# Redesigning an antibody Fv against a PDZ domain-containing protein from Aculeata

## How does the starting design sit on its target?

The target is a PDZ domain-containing protein from Aculeata, and the sequence here may be one domain of it. The binder is an antibody Fv, a heavy variable domain (H:) paired with a light one (L:). Nothing here has been tested at the bench: structures and binding effects alike are a model's predictions. Residues are numbered sequentially along each chain.

Target sequence: MSKKALAPRLSRNSFLFDPVDFVFARIVRSIMTSDIKLSRSGDQPWGFRLSGGADFSFPLTVVRVTMGGLAHKAGLQAGDVVIGLNGEPLQQLTHGEAHNRLVNAGNDLELTVVRDLIHKVAK

Starting design: VH: EVQLVESGGGLVQPGGSLRLSCAASGYTFSLYELNWVRQAPGKGLEWVGMIILDDESTRYNQKFKDRFTISVDKSKNTLYLQMNSLRAEDTAVYYCARIPGSSPGYSKAYWGQGTLVTVSS VL: DIQMTQSPSSLSASVGDRVTITCRASKTVYSYLAWYQQKPGKAPKLLIYSASSLQSGVPSRFSGSGSGTDFTLTISSLQPEDFATYYCQQSFSFPFTFGQGTKVEIK

Structure prediction before any mutation:
Amino acid sequence: MSKKALAPRLSRNSFLFDPVDFVFARIVRSIMTSDIKLSRSGDQPWGFRLSGGADFSFPLTVVRVTMGGLAHKAGLQAGDVVIGLNGEPLQQLTHGEAHNRLVNAGNDLELTVVRDLIHKVAK
Amino acid sequence: EVQLVESGGGLVQPGGSLRLSCAASGYTFSLYELNWVRQAPGKGLEWVGMIILDDESTRYNQKFKDRFTISVDKSKNTLYLQMNSLRAEDTAVYYCARIPGSSPGYSKAYWGQGTLVTVSS
Amino acid sequence: DIQMTQSPSSLSASVGDRVTITCRASKTVYSYLAWYQQKPGKAPKLLIYSASSLQSGVPSRFSGSGSGTDFTLTISSLQPEDFATYYCQQSFSFPFTFGQGTKVEIK
């Protein structure tokens, strides 16, 4: 799953009672909402790319995170669904509108993301 | 305002290949993405994958990723589905579709009439 | 993958009946949920987008409700042209997935 978003405009279960445990592990699948805080100076790139938005069938989604960049160091991951920016919801914005909000947010971002997490709980 | 017309379906032997086409016409600026969705006889709908028209990036249902390829020829406004190593369970009507966006200005859905692929000895 | 489970799988109803179909997602899809109607030999037709928004040209007897994991399509007074199969579909997360369908038949 990868690829740059539209240019407007436009980069690892278990249940404690799960009867189908692998020999030594349980797998817990959950969806988590997290706030990811980014700060930069000047025009340093954030290091991520988005796809999706209200003009697409799917929500605004991180499709690429530059290894070692600001977004990577802050914990943003490819596959994260971005549902908020600095406390404001993004779900009704087109890709281009969301891009403009990001461009105009200055040098401090707080992204609210949804992530499908796989957690492993040892017995 | 948008019309989608699939073609290229037919009878093919297991292990064979087939390329489906979806011709788009009308106000195609409203599409943004196109999807392939299939329906086996008497069964429900199954998403195959999508292409984003701006940058031609693709996403696939992983069960098809190694065998099916989505592409577009923008000069012809035509979406393609290349299917290789076909199996009997790939027998289905194949639709191309625009799945609706989340806001009222982008909520139009478009579906073609479908094209039947039959994989049989 | 997010599984979409519809209930019931089929139902029989009379013209004029109120019909309720449910769709449950195995994980939240927020409001990224559409309802389609499909008649034999035809492509699906969109009824509801964003869980509760009525598509232009669709009769107002159709309504959608819910968010997160539990969604409902309601037909307030069933008409002869409403006998069809209905599908929910999520587009929050890849792969996109459909419910197994609910066939509405004449009693």

In the modelled complex, both chains gather around the target loop running from A54 to P59. H:M50, H:I52, L:Y32, L:F94 and L:F96 all pack against the target's F58. H:E33 and L:S91 hydrogen-bond to S57, H:R98 reaches the backbone of D55 with its side chain, and H:S102 pairs backbone to backbone with A54. At the edge, L:K27 forms a salt bridge with the target's D116, while L:Y30 and L:F92 lie against V114. This is the first incumbent, the design each new one must beat.

## H:Y32→M + H:S102→D + L:F92→L

What happens when CDR-H1 trades a tyrosine for methionine, CDR-H3 a serine for aspartate, and CDR-L3 a phenylalanine for leucine? The trio is predicted to diminish binding severely, so the incumbent stays. H:M32 still covers the target's D55 and F56, as the tyrosine did. H:S102 gives up its backbone hydrogen bond with A54, and the new aspartate pairs with R12 instead. L:F92 touches P59, V81 and V114, but L:L92 keeps only P59. The smaller leucine probably covers less greasy surface, though the binder also shifts and the three effects cannot be separated.

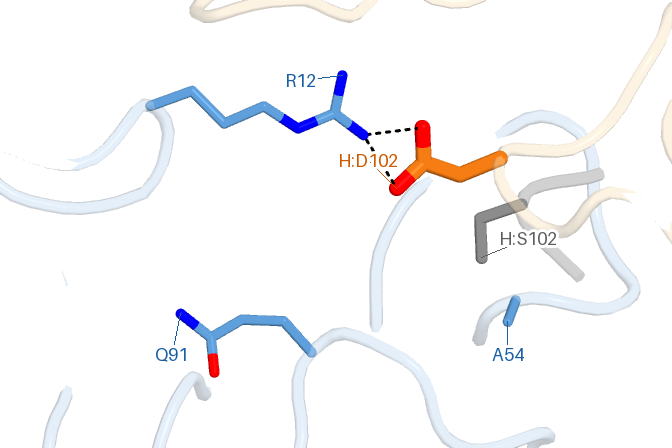
Close-up of H:S102→D, with the old side chain gray, the new one orange and the target's R12, A54 and Q91 blue. Dashes in these pictures mark polar contacts in a single prediction; the text counts only contacts that most of the models share.

## H:Y32→F + L:F92→I + L:F94→H

Can CDR-H1 do without the tyrosine's hydroxyl while CDR-L3 takes an isoleucine and a histidine? Together these substitutions are predicted to diminish binding sharply, and none is kept. In the incumbent, H:Y32 packs on the target's D55 and F56, L:F92 on P59, V81 and V114, and L:F94 on F58. The model finds no trustworthy placement for the new design, so its contacts cannot be read. Losing aromatic bulk in the light chain may contribute, but no single substitution can be blamed.

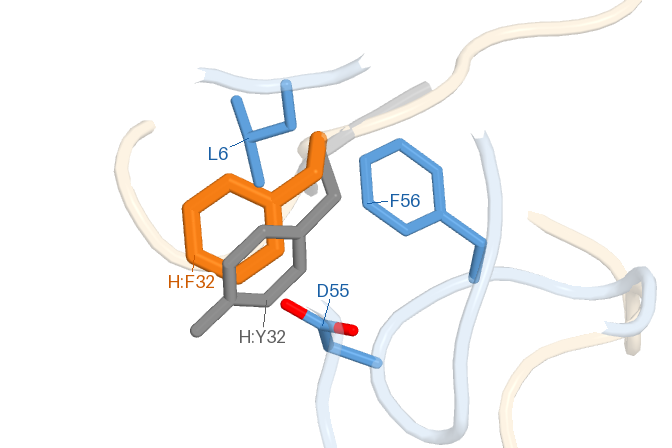
Close-up of H:Y32→F, laid onto the earlier design's pose, with the target's L6, D55 and F56.

## H:I52→T

How does CDR-H2 fare if its isoleucine at position 52 becomes threonine? This substitution alone is predicted to diminish binding clearly, and the isoleucine remains. H:I52 rests against two target phenylalanines, F56 and F58. In the new model the binder adopts a different pose, where H:T52 lies against R64. Threonine is smaller and more polar, so it likely offers those phenylalanines a poorer partner.

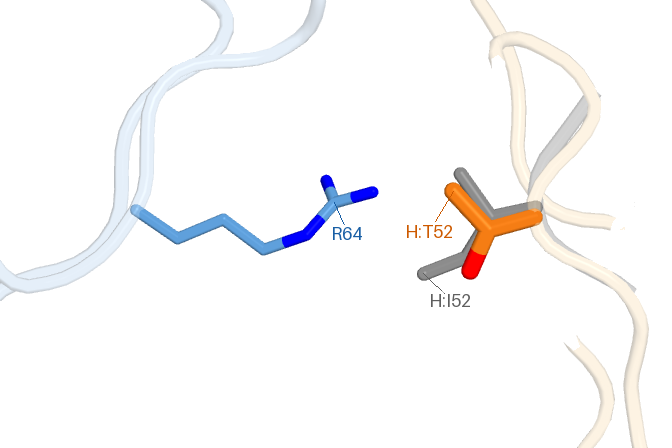
Close-up of H:I52→T, with the old binder laid onto the new pose, and the target's R64.

## H:E33→V

Does the glutamate in CDR-H1 matter, or would valine serve at position 33? The swap is predicted to diminish binding heavily, and the incumbent keeps its glutamate. H:E33 hydrogen-bonds to S57 of the target, to both its backbone and its side chain, and packs on it too. With valine, the model reaches no reliable pose. A valine side chain cannot hydrogen-bond, which probably leaves S57 without a polar partner.

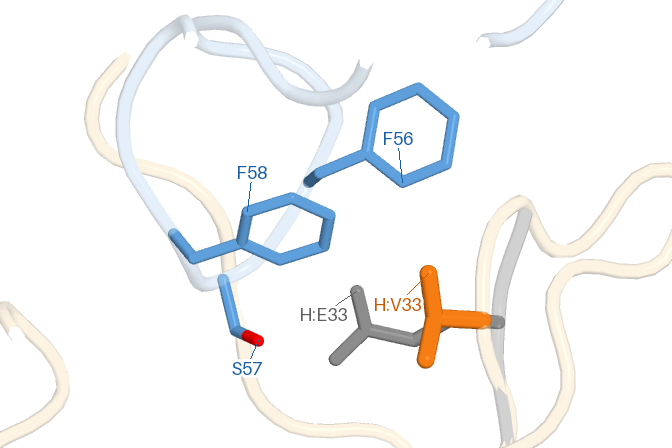
Close-up of H:E33→V, laid onto the earlier design's pose, with the target's F56, S57 and F58.

## H:E56→A + H:R59→K + L:F94→L

What if two charged CDR-H2 positions change along with a CDR-L3 phenylalanine? Binding is predicted to diminish greatly, and all three substitutions are dropped. H:E56 has no lasting contact with the target, and neither does the alanine. H:R59 only brushes S51 and V63, and the lysine does much the same, grazing F58 as well. The larger change is at L:F94, which packs on the target's F58 where L:L94 holds nothing steadily; L:S91 also loses its packing on S57. Leucine lacks the aromatic ring that suits F58, a likely but unisolated cause.

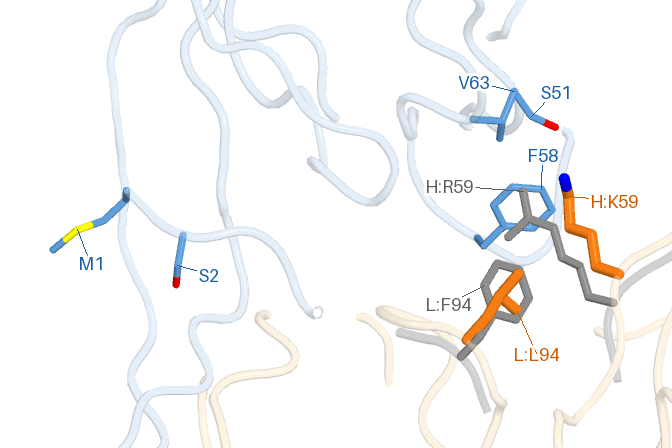
Close-up of H:R59→K and L:F94→L, with the target's M1, S2, S51, F58 and V63.

## L:Y30→L

Would a leucine suit CDR-L1 better or worse than the tyrosine at position 30? It is predicted to boost binding clearly, and L:L30 is carried forward in a new incumbent. The tyrosine packs on the target's V114; the leucine turns to I31 instead. A compact, wholly greasy side chain is perhaps a better match for this aliphatic patch than a bulky ring with a hydroxyl.

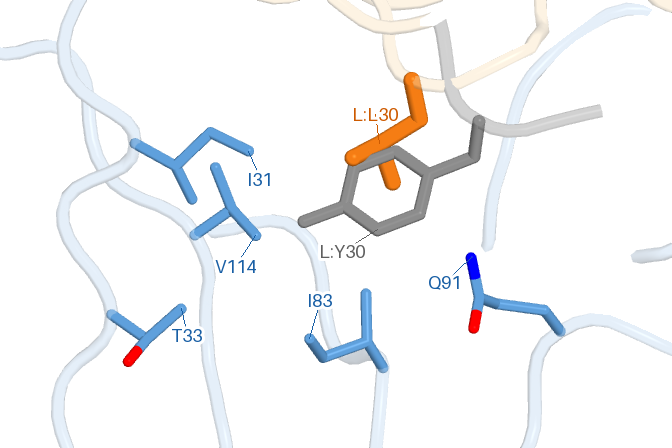
Close-up of L:Y30→L, with the target's I31, T33, I83, Q91 and V114.

## H:Y106→T + L:Y32→R + L:F94→Y

Can CDR-H3 shrink to threonine while CDR-L1 gains an arginine and CDR-L3 a tyrosine? The combination is predicted to diminish binding drastically, so the incumbent holds. There, H:Y106 packs on the target's A54, D55 and T94, L:Y32 on F58 and P59, and L:F94 on F58. The new design yields no dependable pose. Arginine puts a charge where an aromatic ring met greasy residues, a plausible problem, but the substitutions were not tried separately.

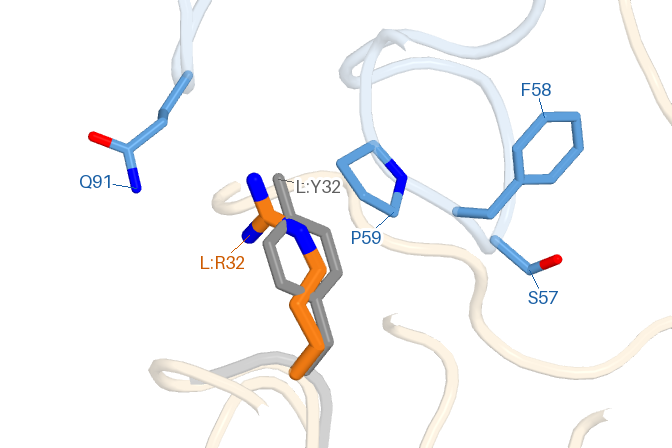
Close-up of L:Y32→R, laid onto the earlier design's pose, with the target's S57, F58, P59 and Q91.

## H:D54→E

Does lengthening an acidic side chain in CDR-H2 change anything? Binding is predicted to stay about the same, and the aspartate is retained. Neither H:D54 nor H:E54 keeps a steady contact with the target. The charge is also unchanged, so a neutral result is unsurprising.

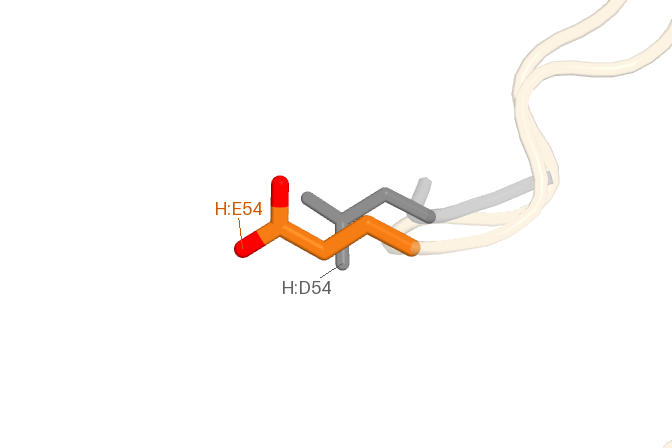
Close-up of H:D54→E, where no target residue is close enough to be drawn.

## H:D55→V

And the neighboring aspartate, H:D55, if it becomes valine? Here the model expects clearly diminished binding, and the substitution is not adopted. H:D55 forms a salt bridge with the target's R49, while H:V55 finds no lasting partner. An uncharged side chain cannot pair with arginine in that way, which probably accounts for some of the loss.

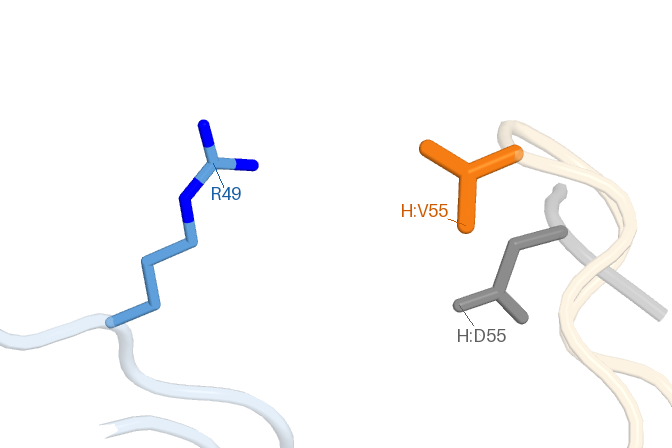
Close-up of H:D55→V, with the target's R49.

## H:F29→G + H:Y32→K + H:I99→Y

What follows when CDR-H1 takes a glycine and a lysine while CDR-H3 gains a tyrosine? The set is predicted to boost binding clearly, and all three substitutions join L:L30 in the incumbent. H:K32 still packs on the target's D55 and F56, and adds a salt bridge with D55. Position 99 packs on S57 before and after, and position 29 has no steady contact either way. H:S103 gains a backbone hydrogen bond with A54, while H:D55 loses its bridge to R49 and H:Y106 keeps only D55. The lysine's positive charge beside an aspartate is a likely contributor, though not an isolated one.

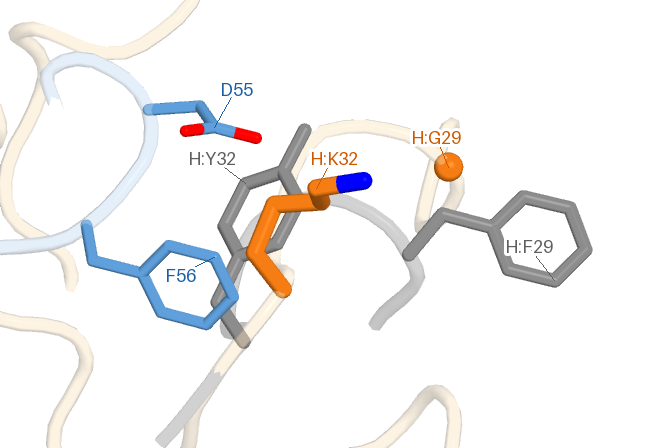
Close-up of H:Y32→K and H:F29→G, with the target's D55 and F56.

## H:K32→Y + H:P100→T + L:K27→I

Can the incumbent give up a lysine on each chain, with a proline-to-threonine change in CDR-H3? Binding is predicted to diminish clearly, and all three substitutions are set aside. H:Y32 keeps the packing on the target's D55 and F56 but not the salt bridge. L:I27 still packs on D116, again without the salt bridge. Position 100 grazes F56 and S57 in either form. H:I52 regains F58 and H:D55 regains R49, yet the prediction still falls. Two lost charge pairs fit that result, though their shares are unknown.

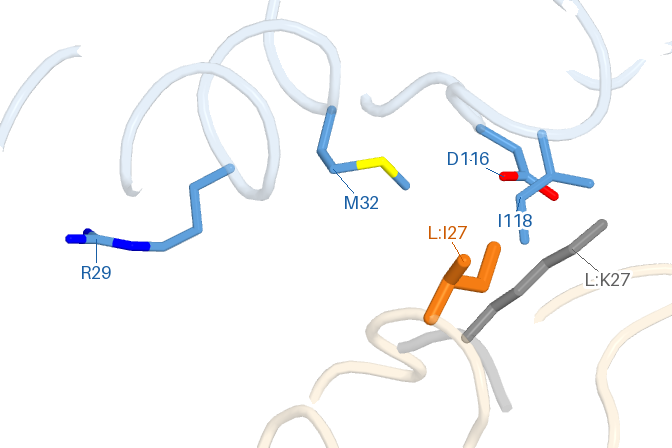
Close-up of L:K27→I, with the target's R29, M32, D116 and I118.

## H:Y99→N

Is a tyrosine needed at position 99 of CDR-H3, or will asparagine do? Binding is predicted to hold level, and the tyrosine stays. Both side chains pack on the target's S57, which seems to accept either the ring or the small polar group. H:D55 also recovers its salt bridge with R49, with no visible benefit.

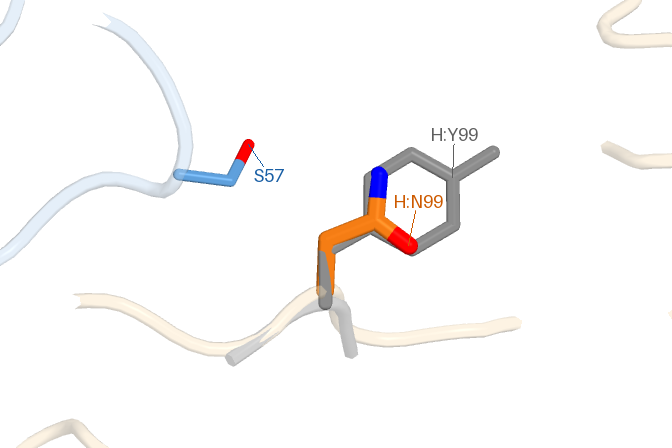
Close-up of H:Y99→N, with the target's S57.

## H:I52→V + L:S91→V + L:F94→H

How much does the center of the interface tolerate if three of its side chains change together? The model sees no real change in binding, and the incumbent is kept. H:V52 packs on the target's F56 like the isoleucine, and L:H94 packs on F58 like the phenylalanine. L:V91 stays against S57 but loses the hydrogen bond to its backbone. H:E33 picks up packing on F58, which may help offset that loss.

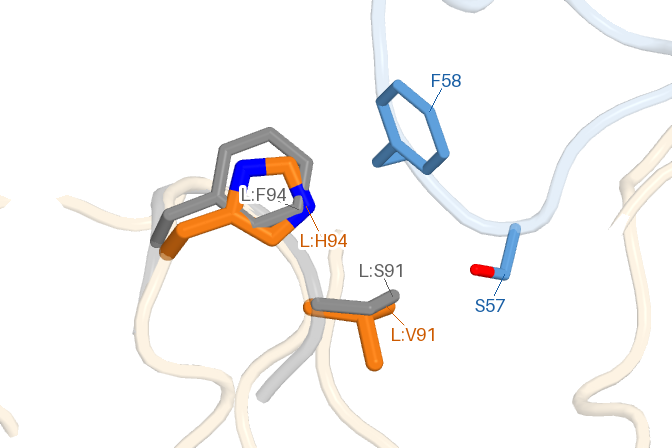
Close-up of L:S91→V and L:F94→H, with the target's S57 and F58.

## H:I52→M + H:S103→A + H:Y106→F

What if CDR-H2 takes a methionine while CDR-H3 sheds two hydroxyls? Predicted binding barely moves, and the incumbent remains. H:M52 packs on the target's F56 and also F58. H:A103 keeps the hydrogen bond with A54, as expected for one made by the backbone, and H:F106 still packs on D55. The pose shifts somewhat: H:D55 regains R49 while L:K27 loses its packing on D116.

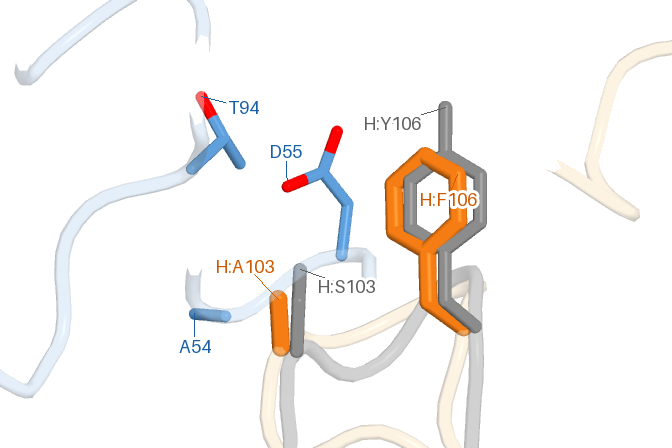
Close-up of H:S103→A and H:Y106→F, with the target's A54, D55 and T94.

## L:F96→Y

Does a hydroxyl on the CDR-L3 phenylalanine at position 96 add anything? Binding is predicted to be unaffected, and the phenylalanine stays. L:F96 packs on the target's F58; L:Y96 does too, while also packing on S57 and hydrogen-bonding to it. H:I52 regains F58 as well. The contacts alone do not explain why these additions bring no gain.

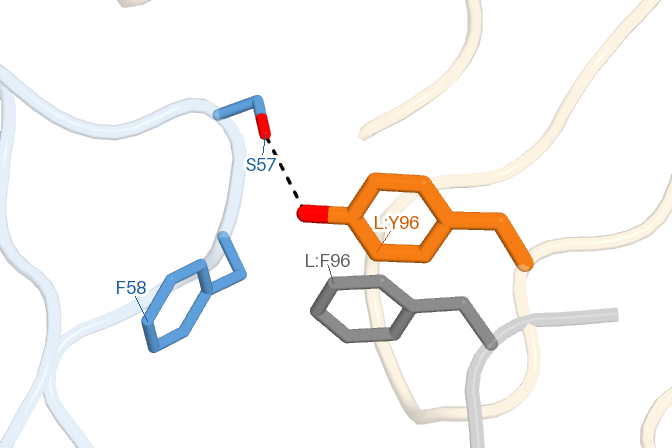
Close-up of L:F96→Y, with the target's S57 and F58.

## Which design stands at the end?

The overall best carries L:Y30→L + H:F29→G + H:Y32→K + H:I99→Y, and is predicted to bind far more strongly than the starting design.

Final design: VH: EVQLVESGGGLVQPGGSLRLSCAASGYTGSLKELNWVRQAPGKGLEWVGMIILDDESTRYNQKFKDRFTISVDKSKNTLYLQMNSLRAEDTAVYYCARYPGSSPGYSKAYWGQGTLVTVSS VL: DIQMTQSPSSLSASVGDRVTITCRASKTVLSYLAWYQQKPGKAPKLLIYSASSLQSGVPSRFSGSGSGTDFTLTISSLQPEDFATYYCQQSFSFPFTFGQGTKVEIK

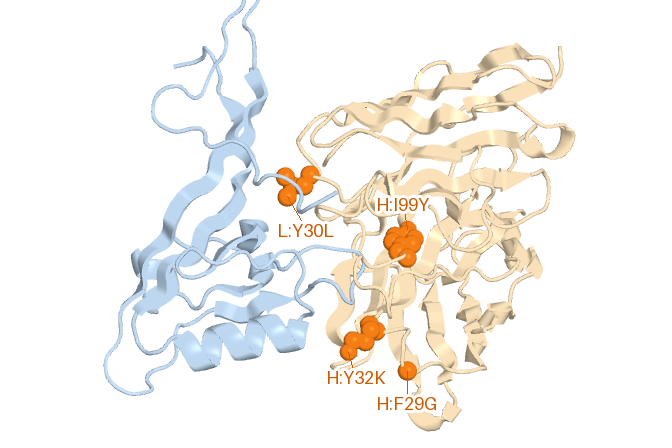
The whole final complex, target pale blue and binder pale orange, with the side chains that differ from the start as orange spheres.

## What does this target want from a binder?

The predictions favor a binder that surrounds the target's F56 and F58 with greasy and aromatic side chains while meeting the polar groups beside them. Position H:52 should be greasy: threonine alone is costly, whereas valine and methionine are tolerated within combinations. L:94 seems to want a ring against F58. Leucine loses that contact, and histidine keeps it in one combination, though another containing it fails. L:32 and L:92 are best left aromatic, with less certainty, since their replacements were only tried in groups.

The clearest polar demand is at H:33, where glutamate serves S57 and valine is predicted to be very damaging. Lysines at H:32 and L:27 suit the acidic D55 and D116, although neither charge was tested alone. At L:30, leucine is favored over tyrosine beside I31.

H:55 is best kept as aspartate, but its bridge to R49 comes and goes without tracking predicted binding, so its role remains unclear. H:54 and H:99 look permissive. The changes to avoid are those that strip H:33 of its hydrogen bonds, make H:52 small and polar, or, more tentatively, put a charge at L:32.